Antibody mutations against a bacteriophage transcription regulator

The target is a bacteriophage DNA-binding transcription regulator from Desulfuromonadia, possibly a single domain of it.

Target sequence: MSREIHRAYALGEIIRPRDLQKFTGLSRTTIWRLEQEGKFVQKIRLTRHSIGYRRSDIERWIEDRIEQ

Starting antibody Fv, numbered sequentially along each chain: VH: QVQLQQPGAELVMPGASVKLSCKASGYTFTNYAMHWVKQRPGEGLEWIGEIYPGDGEINDNQKFKGKATLTVDKSSSTAYMQLSSLTSEDSAVYYCARILIDWDESTAMDYWGQGTSVTVSS VL: DIQMTQSPSSLSASLGGKVTITCKASQDVSNYLAWYQHKPGKGPRLLIHYASNLQPGIPSRFSGSGSGRDYSFSISNLEPVDIATYYCLQDKDSSTFGAGTKLELK

Co-folded model of the target and the binder:
């Protein structure tokens, strides 16, 4: 894990996959489909065995869908 | 429909360099680490290293420091490995492989290329 | 550096039989241990990950178990398509393959 990503995680700036439904309201299956279509947020590799998402990217993605 | 395409063979001169390619399709290239693996004739598999295309972060086997250089081209969804200062010890098949890390589950290298056979002529 | 000791290096077994291959790590790999099938002319095929999790599409006659430093892999009801070389891989913080086990049928 890079120092930047570790610091961001400690400050609550990384959203883990298990918390995505709370922020997006979307199911695991729906997010997976969006990712296969290239329509979701870029993953951040936290370790060799874990990923997350940058919180600001999730929030921006949500805002873009609200401003229709 | 995940595919990793590698050239079948490369014939190279001792002391030269070669740049091996691994073209990915069927998935979001920047979301998954790409690994490189060596197999000499009659020998087992040996991990060279990995690169995460999302940020370019590399984790490599110290045995290959100075020998192998990993890069990616995000626009063409292609991973590269350059082998320098080639000797007969570098004659081997080189595979690229993708690892899936999804939600609460990590897998090992789940999709592999067919391998590129590198022959360093003597 | 984590070293992997895979045993045996080769084995011969009958169709319909069962074989077991072991891998011992030089230190704890916390179940980050996978098993691969490798046939000439093809890329390796992932069979088992995280010590015991069967990959989708892999028959249930393949199984894995173990923890810490000690891991086992078994194939039951052997078929001709199972002729291959099998490798373990530790994948904790770096990656190390076992030396491989060549499976032949009698």
């Amino acid at each position: 894990m890079s120092r930047e990503i570790h610091r961001a995680y400690a400050l609550g700036e990384i959203i883990r996959p298990r918390d995505l439904q709370k922020f997006t309201g979307l199911s695991r299956t729906t997010i997976w489909r969006l990712e296969q279509e290239g329509k979701f947020v870029q993953k951040i590799r936290l370790t060799r065995h874990s990923i997350g998402y940058r919180r600001s990217d999730i929030e921006r993605w949500i805002e873009d869908r609200i401003e229709q | 429909q995940v595919q990793l395409q590698q050239p079948g063979a490369e014939l190279v001169m001792p002391g030269a360099s070669v740049k091996l390619s691994c073209k990915a399709s069927g998935y979001t290239f920047t979301n998954y680490a790409m690994h490189w693996v060596k197999q000499r004739p009659g020998e087992g598999l040996e991990w060279i290293g990995e690169i995460y295309p999302g940020d370019g972060e590399i984790n490599d086997n110290q045995k290959f420091k100075g020998k192998a250089t990993l890069t990616v081209d995000k626009s063409s969804s292609t991973a590269y490995m350059q082998l320098s200062s080639l000797t007969s010890e570098d004659s081997a098949v080189y595979y690229c492989a993708r690892i899936l890390i999804d939600w609460d589950e990590s897998t090992a290298m789940d999709y592999w290329g067919q391998g590129t056979s590198v022959t360093v002529s003597s | 550096d984590i070293q992997m000791t895979q045993s045996p290096s080769s084995l011969s077994a009958s169709l319909g039989g069962k074989v077991t291959i072991t891998c011992k790590a030089s230190q704890d790999v916390s179940n980050y241990l996978a098993w691969y099938q490798h046939k000439p002319g093809k890329g390796p095929r992932l069979l088992i990950h995280y010590a015991s999790n069967l990959q989708p599409g892999i028959p249930s006659r393949f199984s894995g178990s173990g923890s810490g430093r000690d891991y086992s892999f078994s194939i039951s009801n052997l078929e001709p398509v199972d002729i291959a070389t099998y490798y373990c891989l530790q994948d904790k913080d770096s990656s190390t393959f076992g030396a491989g086990t060549k499976l032949e049928l009698k």

All the structures and effects here are computed predictions, judged at the binding interface, and none has been measured.

1. The binder bearing Y to D at heavy position 52 and Y to Q at light position 32 is predicted to underperform the incumbent, which for now is the starting design. Heavy Y52, in CDR-H2, hydrogen bonds to the backbone of target K43 and rests against target R45. Light Y32, in CDR-L1, lies against target H49. With both rings replaced by smaller polar groups, the complex has no reliable pose. Lost packing is a plausible cause, though either mutation could be responsible.

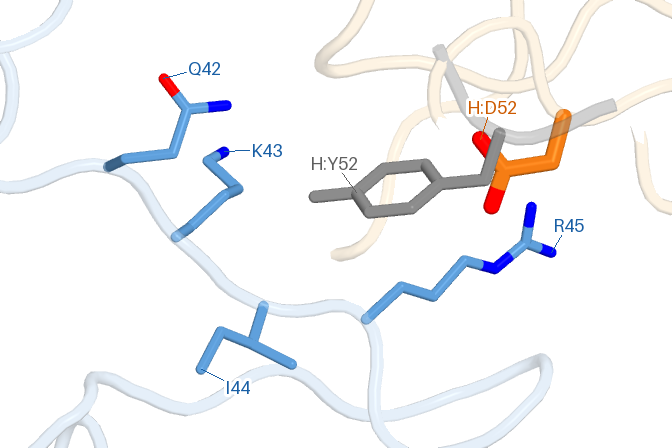
Heavy Y to D at position 52 near target K43 and R45, with the old side chain gray, the new one orange and target residues blue. These views use one predicted model apiece and draw its polar contacts as dashes; the discussion ignores those that don't recur across predictions.

2. With S to K at light position 94, the predicted outcome is a binder on par with the incumbent. This CDR-L3 residue hydrogen bonds to target R48 through its backbone, which lysine does just as serine did. A few contacts drop away elsewhere, including the salt bridge from light D91 to target R48. Light S94 stays.

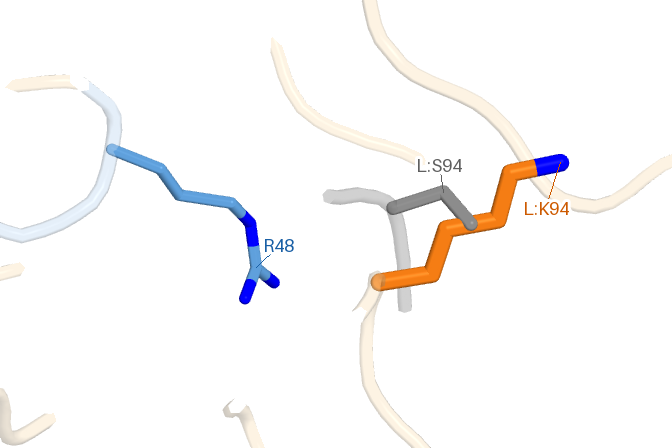
Light S to K at position 94, beside target R48.

3. On this prediction, Y to D at heavy position 32 together with Y to I at heavy position 52 would make binding no different. Heavy Y32, in CDR-H1, only grazes target Q36 and K43, whereas aspartate forms a salt bridge with K43. Heavy I52 still packs against target R45 but has no hydroxyl, and the bond to the K43 backbone goes. The gain and loss may cancel, and neither mutation is kept.

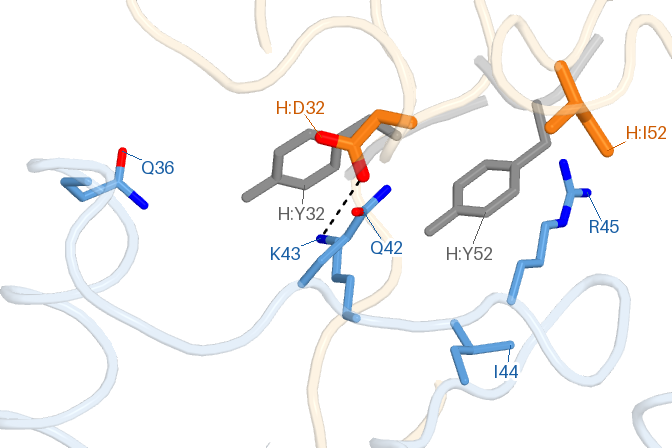
Heavy Y to D at position 32 and Y to I at position 52, with target Q36, K43 and R45.

4. The binder bearing Y to L at heavy position 32 and S to R at light position 95 is expected to fall behind the incumbent. The tyrosine has little contact to lose, but light S95 hydrogen bonds to target R48. An arginine there would put positive charge beside positive charge. That makes it the likelier culprit, but the mutations come together and the model cannot place this binder with confidence.

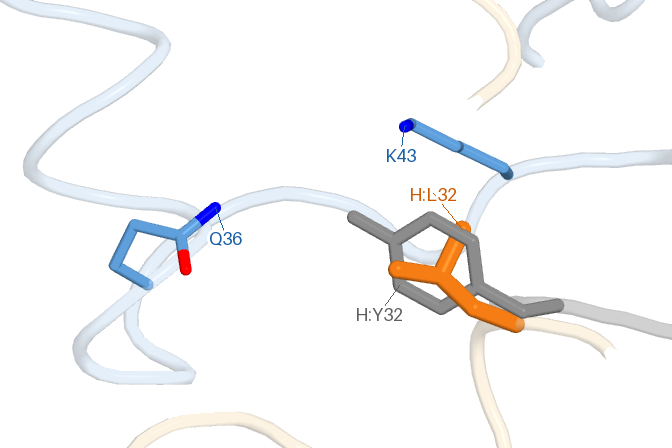
Heavy Y to L at position 32, near target Q36 and K43.

5. For D to H at heavy position 102, the modelled result is a tie with the incumbent. The aspartate, in CDR-H3, just brushes target R28, and histidine finds no lasting partner. Little is at stake in this pose, and the aspartate remains.

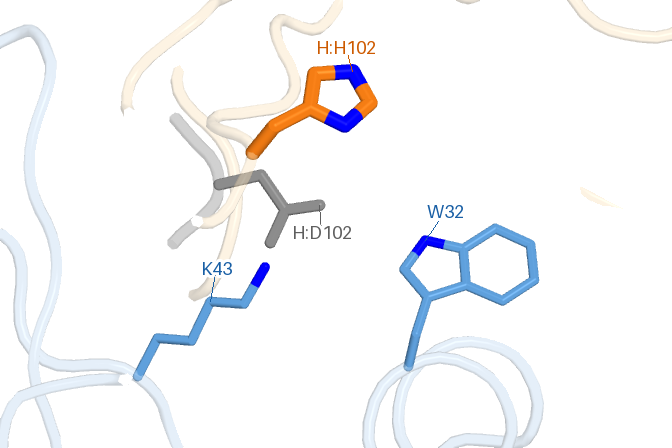
Heavy D to H at position 102, with target W32 and K43.

6. On this prediction, T to N at heavy position 30 would leave binding about where it is. The CDR-H1 threonine hydrogen bonds to target Q42 through both backbone and side chain, while asparagine hardly reaches it. Those bonds appear dispensable, though the mutation earns no place in the design.

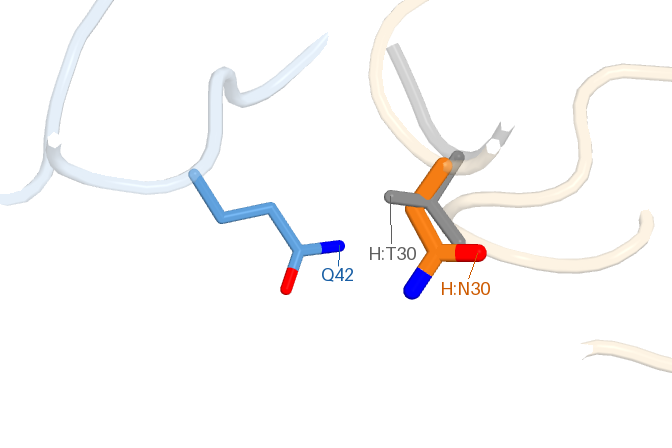
Heavy T to N at position 30, beside target Q42.

7. The binder bearing Y to R at heavy position 52 and D to G at light position 91 is predicted to do worse than the incumbent. Light D91, in CDR-L3, forms a salt bridge with target R48, and its backbone hydrogen bonds to R48 and H49. Glycine removes that charge and may loosen the loop, while heavy R52 would face the positive target R45. No dependable pose emerges to separate these explanations.

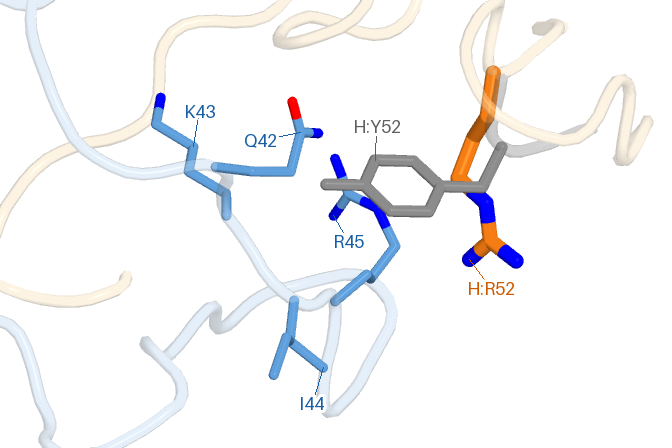
Heavy Y to R at position 52, near target K43 and R45.

8. With I to R at heavy position 99, the computed outcome is a binder likely tighter than the incumbent. The isoleucine, in CDR-H3, has no consistent contact with the target. The longer arginine lies along target R48 and hydrogen bonds to its backbone, which apparently outweighs having like charges close together. Heavy D55 also gains a salt bridge with target R45, while heavy T30 and Y52 each give up a hydrogen bond. This design becomes the incumbent.

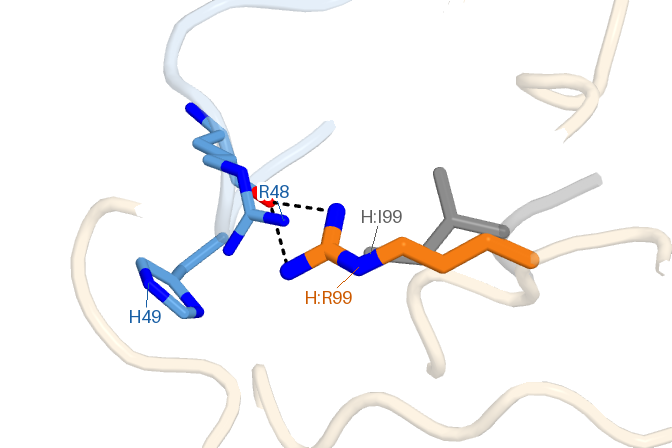
Heavy I to R at position 99, with target R48 and H49.

9. On this prediction, D to Y at heavy position 104 plus S to W at light position 94 would make binding weaker. Heavy D104 has no stable partner, whereas tyrosine packs against target R28 and hydrogen bonds to it. Light W94 turns a glancing contact with target R48 into packing and a backbone hydrogen bond. These gains do not explain the result. One possible cost is the loss of a salt bridge that heavy D102 makes with target R28 in the incumbent.

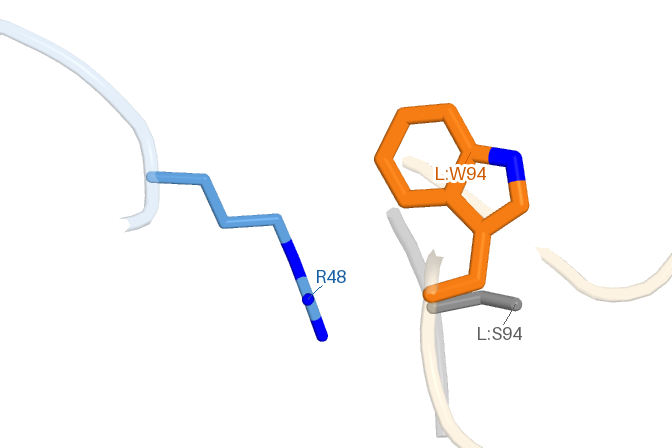
Light S to W at position 94, beside target R48.

10. The binder bearing S to M at light position 94 is predicted to perform like the incumbent. Methionine makes a backbone hydrogen bond to target R48, which serine only skims. Meanwhile light K92 loses its own bond to R48, and heavy E50 takes over from heavy D55 in pairing with target R45. The contacts seem merely reshuffled, and serine stays.

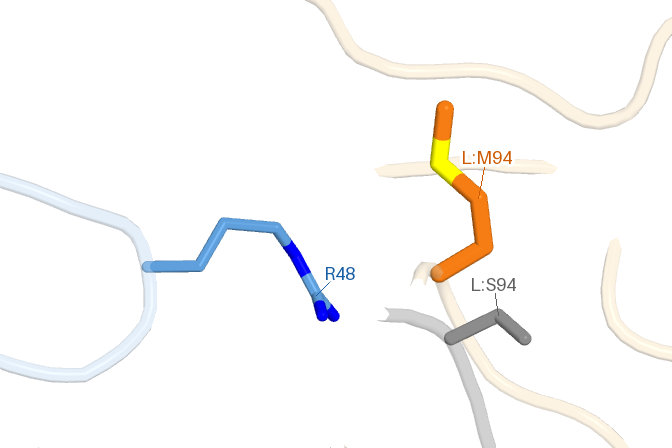
Light S to M at position 94, beside target R48.

11. With E to N at heavy position 57 and S to I at light position 95, the prediction is a binder that grips more tightly than the incumbent. Heavy E57, in CDR-H2, gives up a salt bridge with target R45, and light S95 gives up its hydrogen bond to target R48. Both replacements make only faint contact. Nearby, heavy E50 switches its salt bridge from target R48 to R45, and heavy D55 lets go of R45. The contacts offer no clear reason for the gain, and both mutations carry forward.

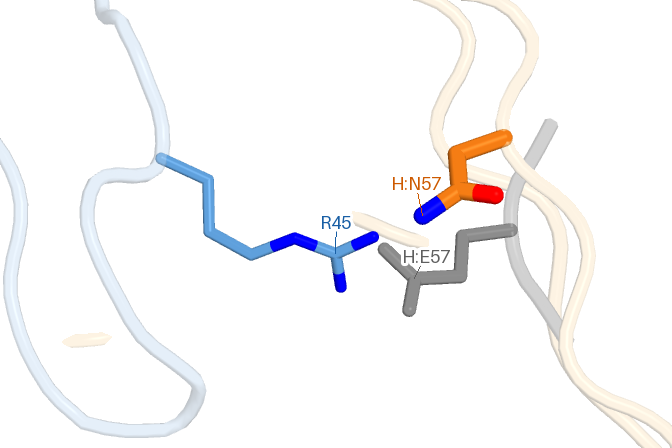
Heavy E to N at position 57, near target R45.

12. On this prediction, D to W at light position 91 would make binding far weaker. The aspartate holds target R48 by a salt bridge and both R48 and H49 by backbone hydrogen bonds. With tryptophan, the model finds no convincing pose. Together with the glycine in step 7, this suggests that the position needs a compact acidic side chain.

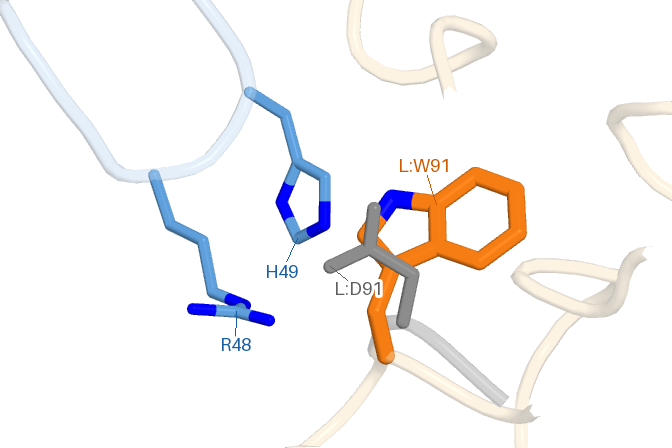
Light D to W at position 91, overlaid on the earlier design's pose with target R48 and H49.

13. The binder bearing T to Q at heavy position 28 and Y to H at light position 32 is predicted to fall far below the incumbent. Heavy T28, in CDR-H1, hydrogen bonds to the backbone of target E35, and light Y32 packs against target H49. The variant's placement is too uncertain to read new contacts. Light Y32 is also replaced in step 1, which hints that its ring matters, although neither step tests it alone.

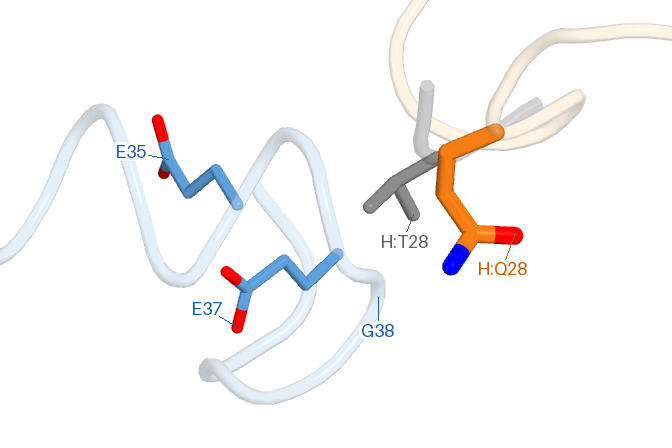
Heavy T to Q at position 28, near target E35, E37 and G38.

14. For T to H at heavy position 107, the modelled binder is far looser than the incumbent. This CDR-H3 threonine sits against target H49, and the swap leaves no trustworthy pose. A bulkier ring probably does not fit where light D91 and Y32 also close around H49.

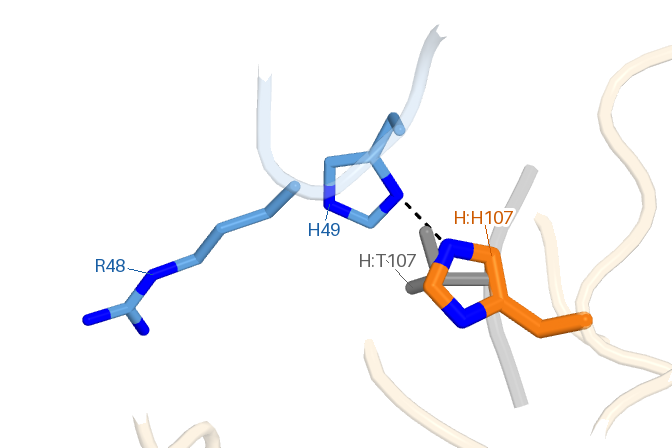
Heavy T to H at position 107, with target R48 and H49.

15. On this prediction, W to I at heavy position 103 with S to W at light position 94 would make binding stronger. Heavy W103, in CDR-H3, packs against target helix residues P17, L20, R28 and I31. Isoleucine keeps L20, R28 and I31 and trades P17 for W32. Light W94 scarcely meets target R48, losing the backbone bond that serine makes in the incumbent. Elsewhere, heavy D102 hydrogen bonds to target W32, heavy E50 and I101 engage R48, and heavy T30 releases Q42. The smaller hydrophobic side chain may let CDR-H3 settle differently, but neither mutation can claim the gain alone. Both are kept.

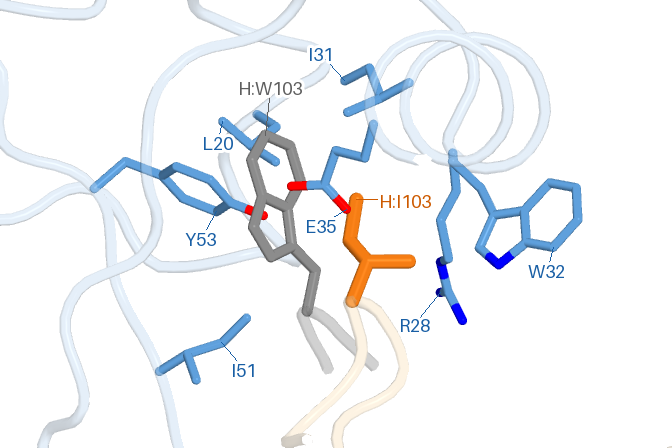
Heavy W to I at position 103, with the old binder overlaid on the new pose, among target L20, R28, I31 and W32.

16. The binder bearing T to I at heavy position 28 and L to N at heavy position 100 is expected to match the incumbent. Heavy T28 now only brushes target Q42, and isoleucine makes no regular contact. In CDR-H3, heavy N100 hydrogen bonds to target K43, which leucine hardly reaches. Heavy D104 gains a salt bridge with target R28, but heavy D102 loses its bond to W32 and heavy I101 its packing on R48. The trade looks even, and the incumbent stands.

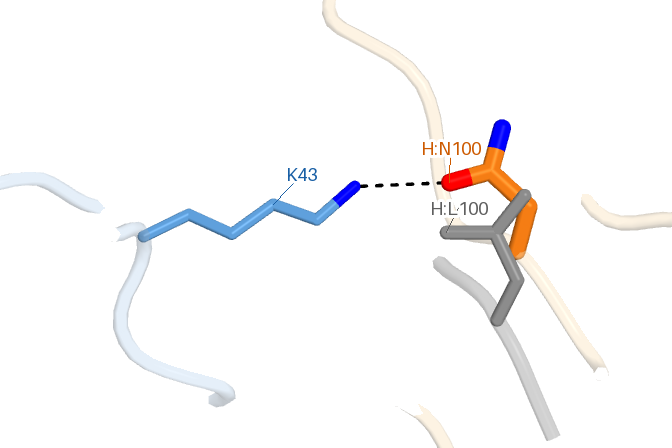
Heavy L to N at position 100, beside target K43.

The best design overall comes from step 15, with E to N at 57, I to R at 99 and W to I at 103 in the heavy chain, and S to W at 94 and S to I at 95 in the light chain. It is predicted to bind far better than the start, with moderate confidence in the modelled interface.

Final sequence: VH: QVQLQQPGAELVMPGASVKLSCKASGYTFTNYAMHWVKQRPGEGLEWIGEIYPGDGNINDNQKFKGKATLTVDKSSSTAYMQLSSLTSEDSAVYYCARRLIDIDESTAMDYWGQGTSVTVSS VL: DIQMTQSPSSLSASLGGKVTITCKASQDVSNYLAWYQHKPGKGPRLLIHYASNLQPGIPSRFSGSGSGRDYSFSISNLEPVDIATYYCLQDKDWITFGAGTKLELK

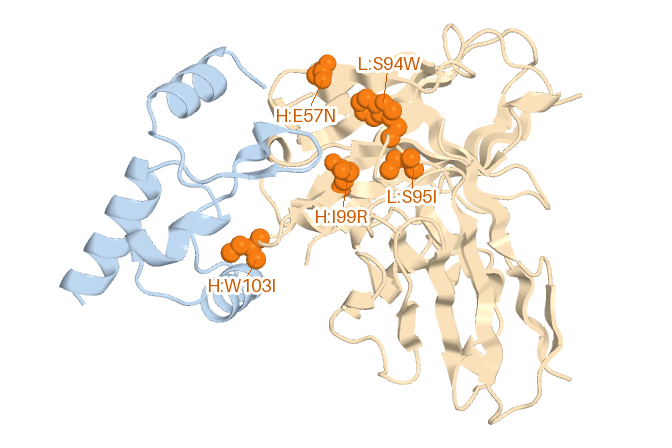
The whole final complex, with the target pale blue, the binder pale orange and side chains that differ from the start as orange spheres.

The predictions favor a binder that surrounds the target loop bearing R48 and H49. Target R48 takes acidic partners at light 91 and heavy 50, plus an arginine at heavy 99 that reaches its backbone. Target H49 suits tyrosine at light 32 and a small neighbor, threonine, at heavy 107. Heavy Y52 and I101 supply packing against the strand residue R45, and I101 also covers R48, H49 and I51.

On the target's helices, the models favor a hydrophobic side chain at heavy 103, with isoleucine meeting L20, R28, I31 and W32. Heavy D102 and light P56 also contact target W32, while heavy E105 pairs with target R16 and bonds to the I51 backbone. Extra contacts to target Q42 or K43 bring no evident gain, and light 94 accepts varied side chains.

Above all, the predictions argue against bulky rings at light 91 and heavy 107. On the weaker evidence of paired mutations, they also discourage replacing light Y32, removing the acid at light 91, putting a charge at heavy 52 or placing arginine at light 95.